# Designing a minibinder for a bacterial ABM domain-containing protein

Target, a bacterial ABM domain-containing protein: MIVAAFKYKVNPEFQEEFEGLYSYARKHVSMIEGYDGHEVYNGENGHNMLVVYFKDKDSFLIWDEHPEHKKYKERGKTEIFESYDVSVGEVFERHTK

Starting minibinder: GRFRLVDVYLFFNKEKKRYLFLLLLERENPDGTPSYYIIIVEGPDKEVTRERARETFEKVLNR

All structures and binding outcomes here are inferred by computation, and none has been measured.

## The facing sheets and the target's Asn42 edge

What are the binder substitutions Asn13Phe, Leu20Ile and Ile40Tyr likely to do to binding? Likely diminish it greatly, so the starting design remains the running best. Originally, Asn13 hydrogen-bonds to target Glu39, Leu20 rests against target Tyr41, and Ile40 meets target Tyr53 and Arg94. The variant cannot be placed reliably on the target, leaving the cause unclear.

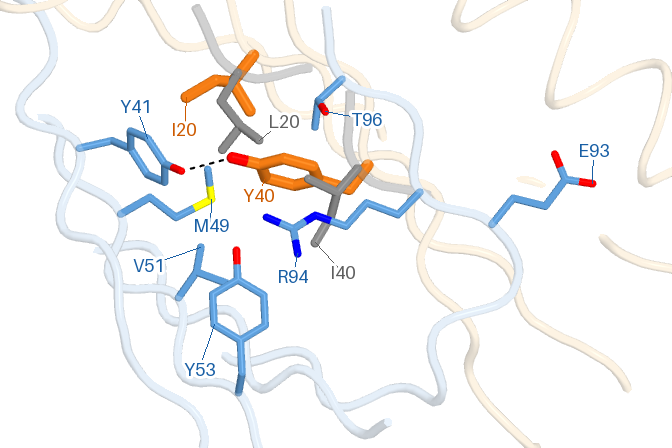
Ile40Tyr and Leu20Ile near target Tyr41, Tyr53 and Arg94, with old side chains gray, new ones orange and target residues blue. In every panel, a dashed line is a polar contact in that particular model; only those that persist from model to model count as bonds in the text.

What do Phe12Leu and Lys14Ala do to predicted affinity? They reduce it, and are dropped. Binder position 12 keeps its backbone hydrogen bond to target Asn42, but Ala14 only grazes that residue, where the lysine lay against it. The smaller side chains may support this edge less well.

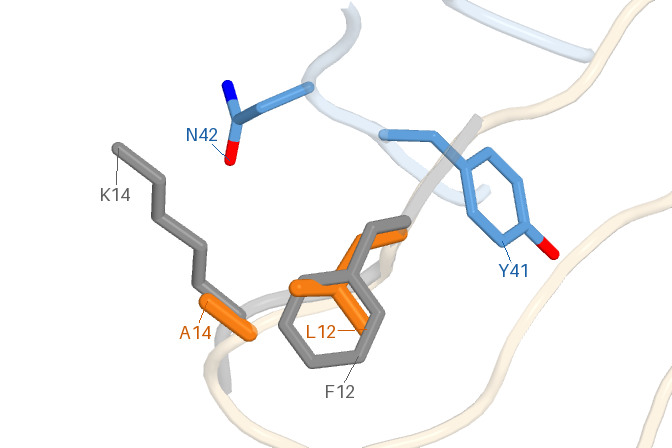
Phe12Leu and Lys14Ala beside target Tyr41 and Asn42.

How do Tyr9Trp, Leu22Tyr, Ile38Leu and Ile40Leu look for binding? Unremarkable: predicted binding is about the same, and the running best stands. The binder shifts, with Trp9 reaching target Lys7 and His47, and Tyr22 reaching target Lys7 and Met49. Binder positions 38 and 40, however, lose their backbone hydrogen bonds along the target's Glu90 to His95 stretch. Gains and losses may cancel.

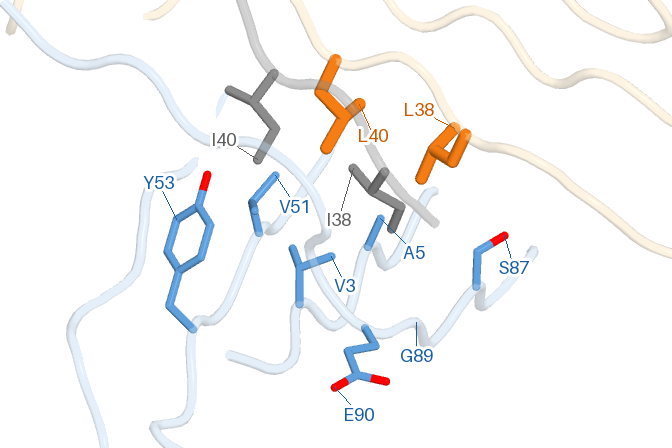
Ile40Leu and Ile38Leu among target Val3, Val51, Tyr53 and Gly89.

Compare the Tyr9Phe, Phe11Gly and Phe12Tyr variant with the running best: which is predicted to bind more tightly? The variant, which becomes the running best. Gly11 gives up the broad contact Phe11 made, but Phe9 takes over much of it, touching target Lys7, Gly43 and Asn48 as well as Met49. Removing one ring plausibly makes room for the other. Binder Tyr12 keeps the backbone bond to target Asn42, and binder Asp7 gains a salt bridge to target Lys7.

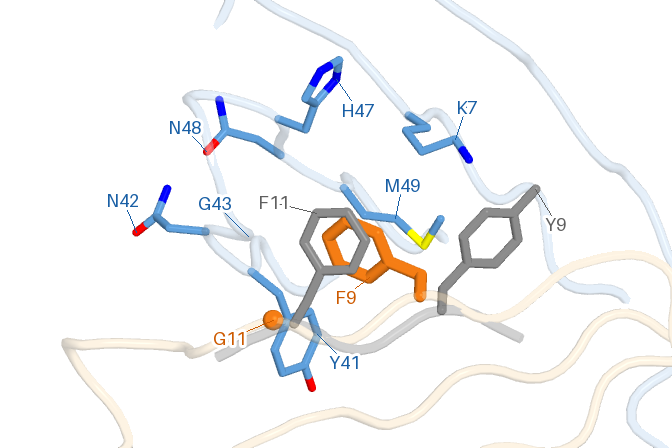
Phe11Gly and Tyr9Phe against target Lys7, Gly43, Asn48 and Met49.

## The target's C-terminal strand and its neighbors

What is likely to happen to binding with Phe3Leu, Tyr12Ala and Glu42Pro? It likely weakens, and the round is set aside. Leu3 and Ala12 preserve their predecessors' contacts. Pro42 loses the hydrogen bond to target Tyr41 and the backbone pairing with target His95. Proline has no backbone NH to donate, making it the natural suspect in a paired strand.

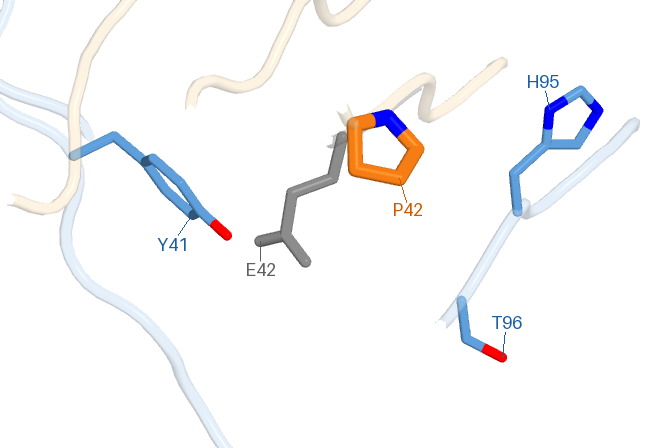
Glu42Pro beside target Tyr41, His95 and Thr96.

How does affinity respond to Leu20Glu, Ile39Ser and Ile40Val? It is predicted to fall sharply, so none is kept. No dependable bound arrangement emerges to explain this. Leu20 lay against target Tyr41, and a glutamate there might be repelled by the target's nearby Glu39, but that is conjecture.

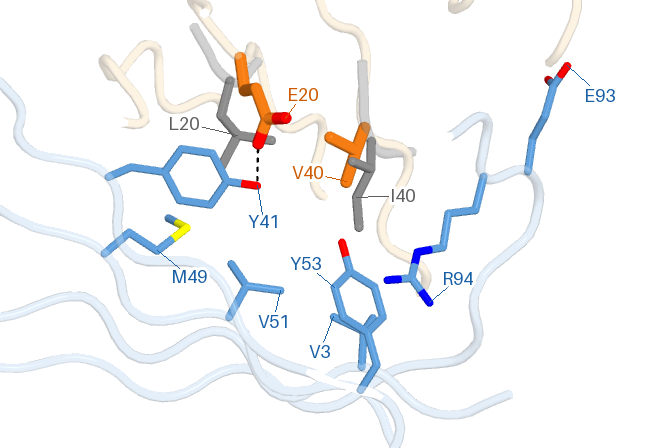
Ile40Val and Leu20Glu near target Tyr41, Tyr53 and Arg94.

What is the outlook for Ile40Arg with Arg52Met? Poor; modelled binding deteriorates and the running best stays. Arg40 retains the backbone pairing and adds a salt bridge to target Glu39 and a hydrogen bond to target Tyr53, while Met52 meets target Lys97. Yet Arg40 also brings positive charge close to target Arg94, and binder Asn13 and Lys16 lose contacts with target Glu39. Those costs may outweigh the new bonds.

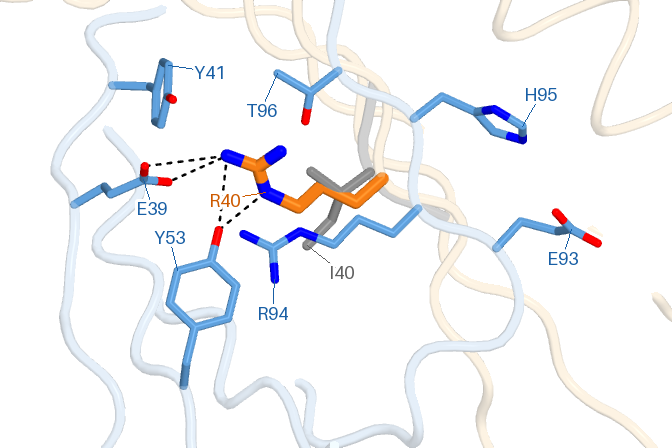
Ile40Arg among target Glu39, Tyr53 and Arg94.

Which should bind more tightly, the running best or a variant with Glu42Ser and Arg63Tyr? Neither; the predictions look about equivalent, and nothing is carried forward. Ser42 trades contact with target Tyr41 for hydrogen bonds to target Thr96 and the Lys97 backbone. Tyr63 gives up the salt bridge to target Glu93, which may be either dispensable or compensated for.

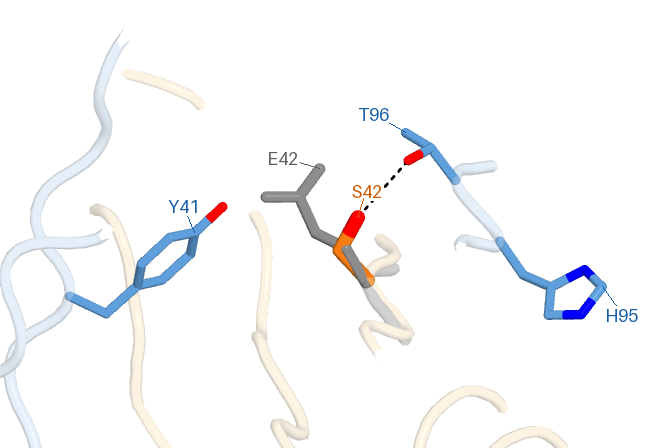
Glu42Ser beside target Tyr41, His95 and Thr96.

What are Lys14Ser and Arg52Glu likely to do to binding? Likely next to nothing, so the running best holds. Lys14 only brushed target Asn42, and the serine makes no lasting contact. Glu52 settles against target His95, which the arginine scarcely reached. Both binder positions appear peripheral here.

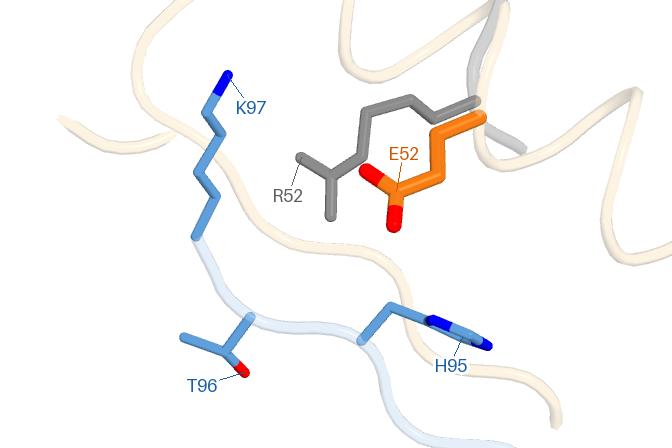
Arg52Glu near target His95, Thr96 and Lys97.

## The sheet face around target Met49 and Tyr53

What do Leu22Phe, Leu24Phe and Glu58Leu do to computed affinity? They lower it, and the variant is discarded. Phe22 adds target Ala5 to the existing Met49 contact, and Phe24 stays on target Ser87. Binder position 58, in the helix, has no steady partner on the target before or after. The contacts do not explain the decline.

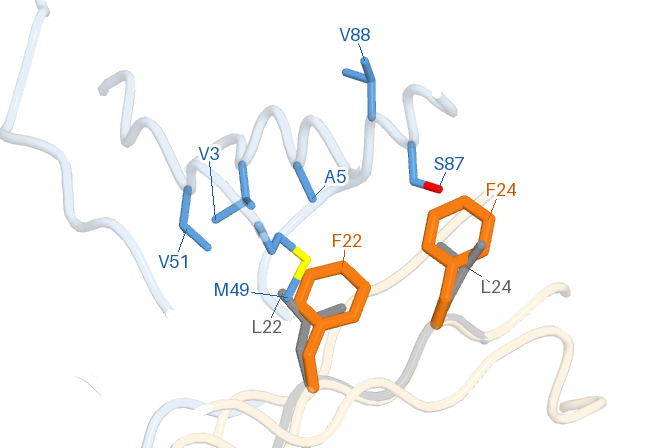
Leu22Phe and Leu24Phe over target Ala5, Met49 and Ser87.

How do Tyr12Glu, Asn13Asp and Ile40Phe look for binding? Very poor; predicted binding deteriorates greatly, and all are dropped. Asn13 hydrogen-bonded to the target's Glu39 and Val40 backbone, whereas Asp13 loses those bonds and sets a negative charge beside that glutamate. Phe40 reaches target Val51 but loses backbone pairing with target Glu93. Repulsion and a disturbed strand may both contribute.

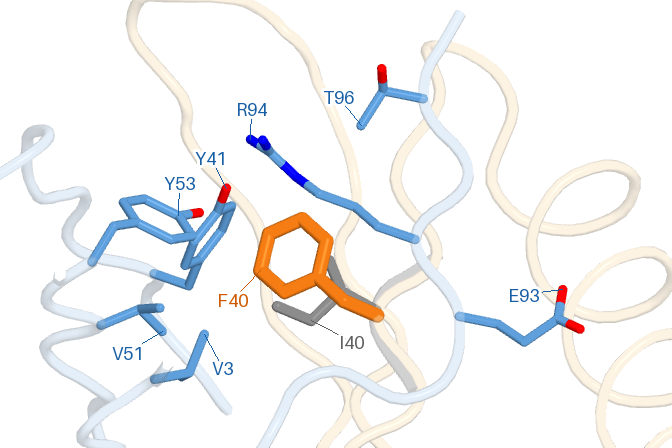
Ile40Phe among target Val51, Tyr53, Glu93 and Arg94.

Set Leu20Lys, Leu22Phe, Leu24Phe and Ile40Glu against the running best: which design is expected to bind more tightly? The variant, and it becomes the running best. Lys20 keeps the leucine's contact with target Tyr41, hydrogen-bonds to it and forms a salt bridge with target Glu39. Glu40 keeps the backbone pairing while adding a hydrogen bond to target Tyr53 and a salt bridge to target Arg94. Charged partners seem to suit this polar patch.

Phe22 now spans target Tyr41, Met49 and Val51, and Phe24 spreads across target Ala5, Lys7, Met49 and Ser87. The same rings appeared in a losing round, so their value may depend on their neighbors, and no single substitution can take the credit.

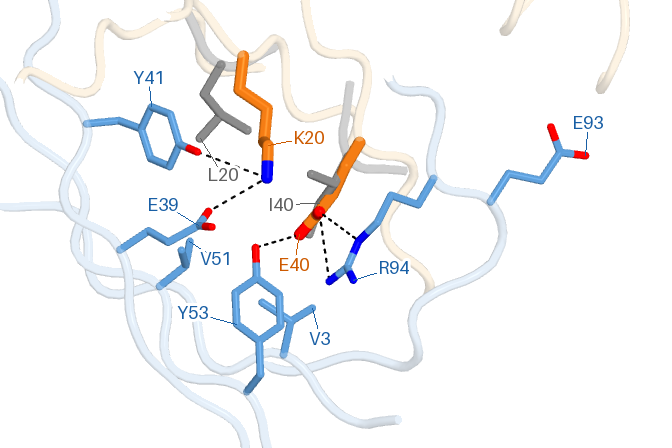
Ile40Glu and Leu20Lys among target Glu39, Tyr41, Tyr53 and Arg94.

What is the likely effect of Asn13Asp, Phe24Leu, Ile39Leu and Glu40Leu? A large loss of predicted binding, leaving the running best in place. The variant has no trustworthy position on the target, so its contacts are unknown. Leucine cannot reproduce the polar bonds from binder Glu40 to target Tyr53 and Arg94, which is one possible cause.

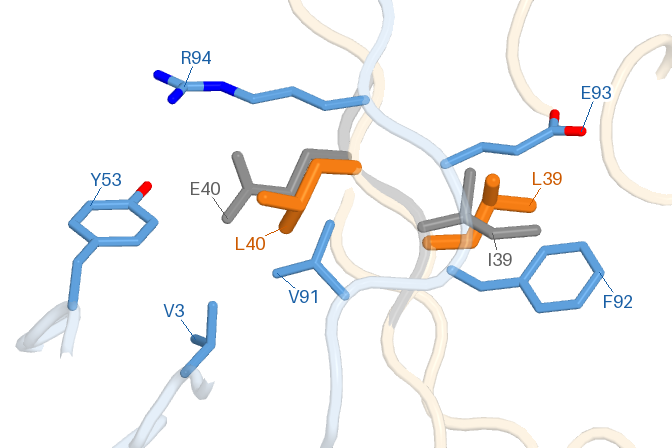
Glu40Leu and Ile39Leu near target Tyr53, Phe92, Glu93 and Arg94.

Where do Phe22Met and Tyr37Phe take predicted affinity? Downward, so neither is adopted. Met22 keeps target Val51 but lets go of target Tyr41 and Met49, and binder Lys20 loses its hydrogen bond to that tyrosine. Phe37 still lies against target Glu90 and Phe92, so losing the ring at binder position 22 seems the likelier cause.

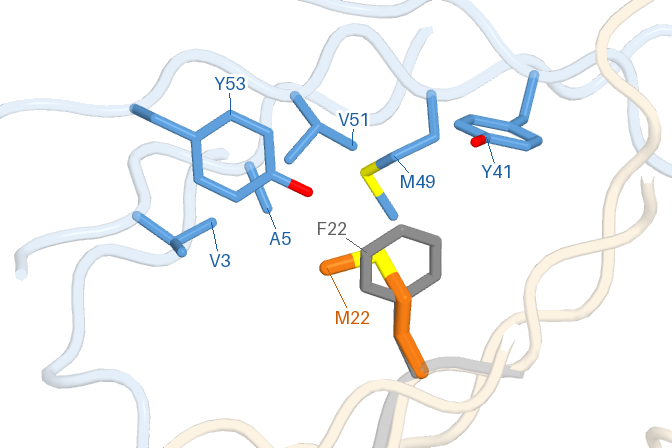
Phe22Met over target Tyr41, Met49 and Val51.

What are the prospects for Phe3Tyr, Tyr12Met, Lys20Gln and Phe22Tyr? Very poor; computed binding is far weaker, and the running best stays. Gln20 still touches target Tyr41 but loses the hydrogen bond to it and the salt bridge to target Glu39. Tyr22 adds a hydrogen bond to target Tyr53, while Tyr3 and Met12 preserve earlier contacts. The missing charge pair is a plausible explanation.

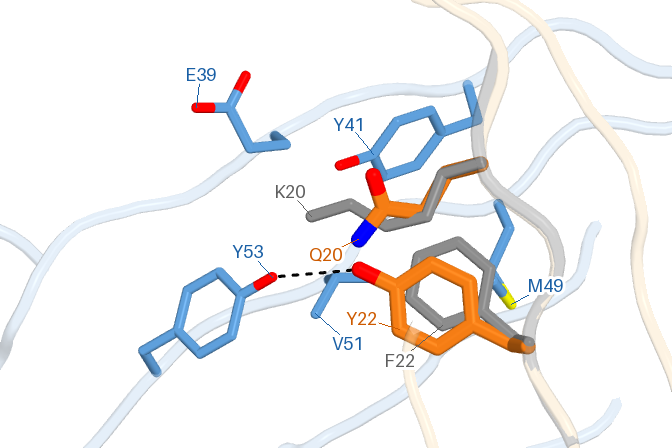
Phe22Tyr and Lys20Gln near target Glu39, Tyr41 and Tyr53.

## The target's Ser87 to Gly89 stretch

Between the running best and a variant with Tyr36Leu and Arg52Leu, which is predicted to hold the target more tightly? The variant, so both substitutions carry forward. Leu36 keeps the backbone bond to target Glu90 and, unlike the tyrosine, nestles against target Ser87, Val88 and Gly89. Leu52 loses a hydrogen bond to the target's Lys97 backbone, though binder Glu42 and Val48 gain contacts with that residue. A closer fit at either site could be responsible.

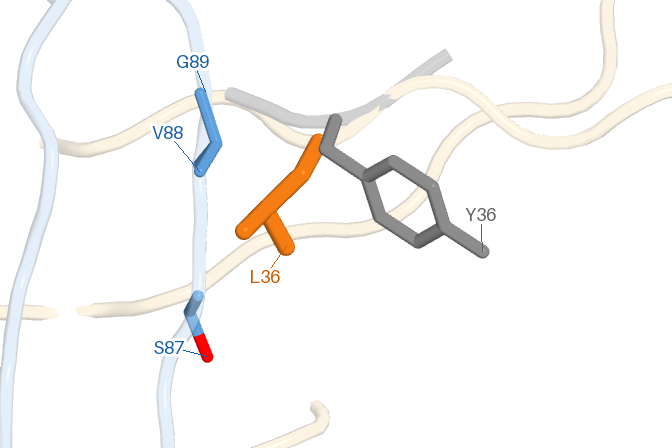
Tyr36Leu beside target Ser87, Val88 and Gly89.

What are Gly11Ala, Lys20Ala, Leu36Ala and Arg63Glu likely to do to binding? Likely diminish it severely, and none is kept. Ala20 loses the polar bonds to target Glu39 and Tyr41, and Ala36 no longer covers target Ser87 to Gly89. Glu63 turns a salt bridge with target Glu93 into a meeting of like charges. Ala11 gains contact with target Tyr41 and Asn42, but binder Phe9 loses target Tyr41 and Gly43. Any of these changes may contribute.

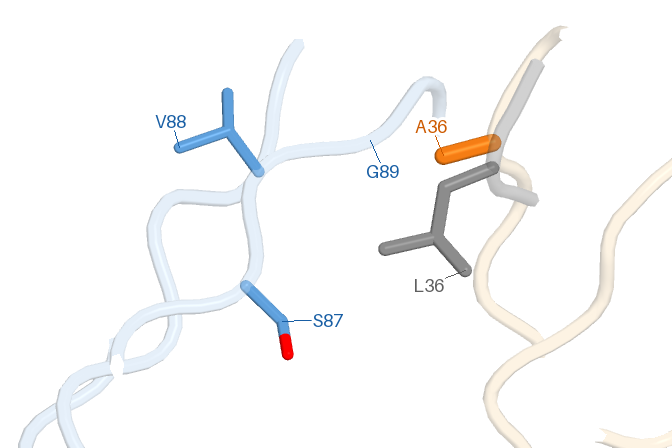
Leu36Ala beside target Ser87, Val88 and Gly89.

## The whole interface

The best design overall is: GRFRLVDVFLGYNKEKKRYKFFLFLERENPDGTPSLYIIEVEGPDKEVTRELARETFEKVLNR

It carries Tyr9Phe, Phe11Gly, Phe12Tyr, Leu20Lys, Leu22Phe, Leu24Phe, Tyr36Leu, Ile40Glu and Arg52Leu. It is predicted to bind far better than the starting design, with a confidently modelled interface.

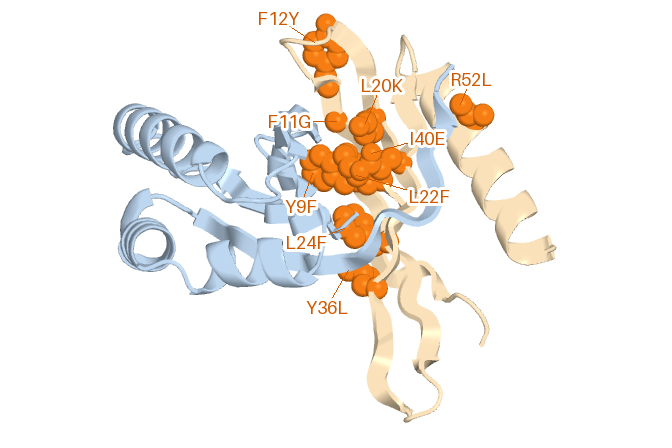
The final complex, with the target pale blue, the binder pale orange and side chains that differ from the start as orange spheres.

The predictions favor a binder that pairs backbone to backbone with the target's C-terminal strand through positions 36, 38, 40 and 42, and with target Asn42 through position 12. On the sheet face, they favor complementary charges: binder Lys20 for target Glu39 and Tyr41, and binder Glu40 for target Arg94 and Tyr53. Alongside those charges, they favor binder Phe22 and Phe24 around target Met49, Phe9 with a glycine at 11 to leave it room, and Leu36 against target Ser87 to Gly89.

These preferences come from combined substitutions, so each is an inference. With that caution, the predictions argue against proline at binder position 42, against removing the lysine at 20 or the ring at 22, and against arginine or an aromatic ring at 40. They also disfavor acids at binder positions 13 and 63, where they face the target's Glu39 and Glu93.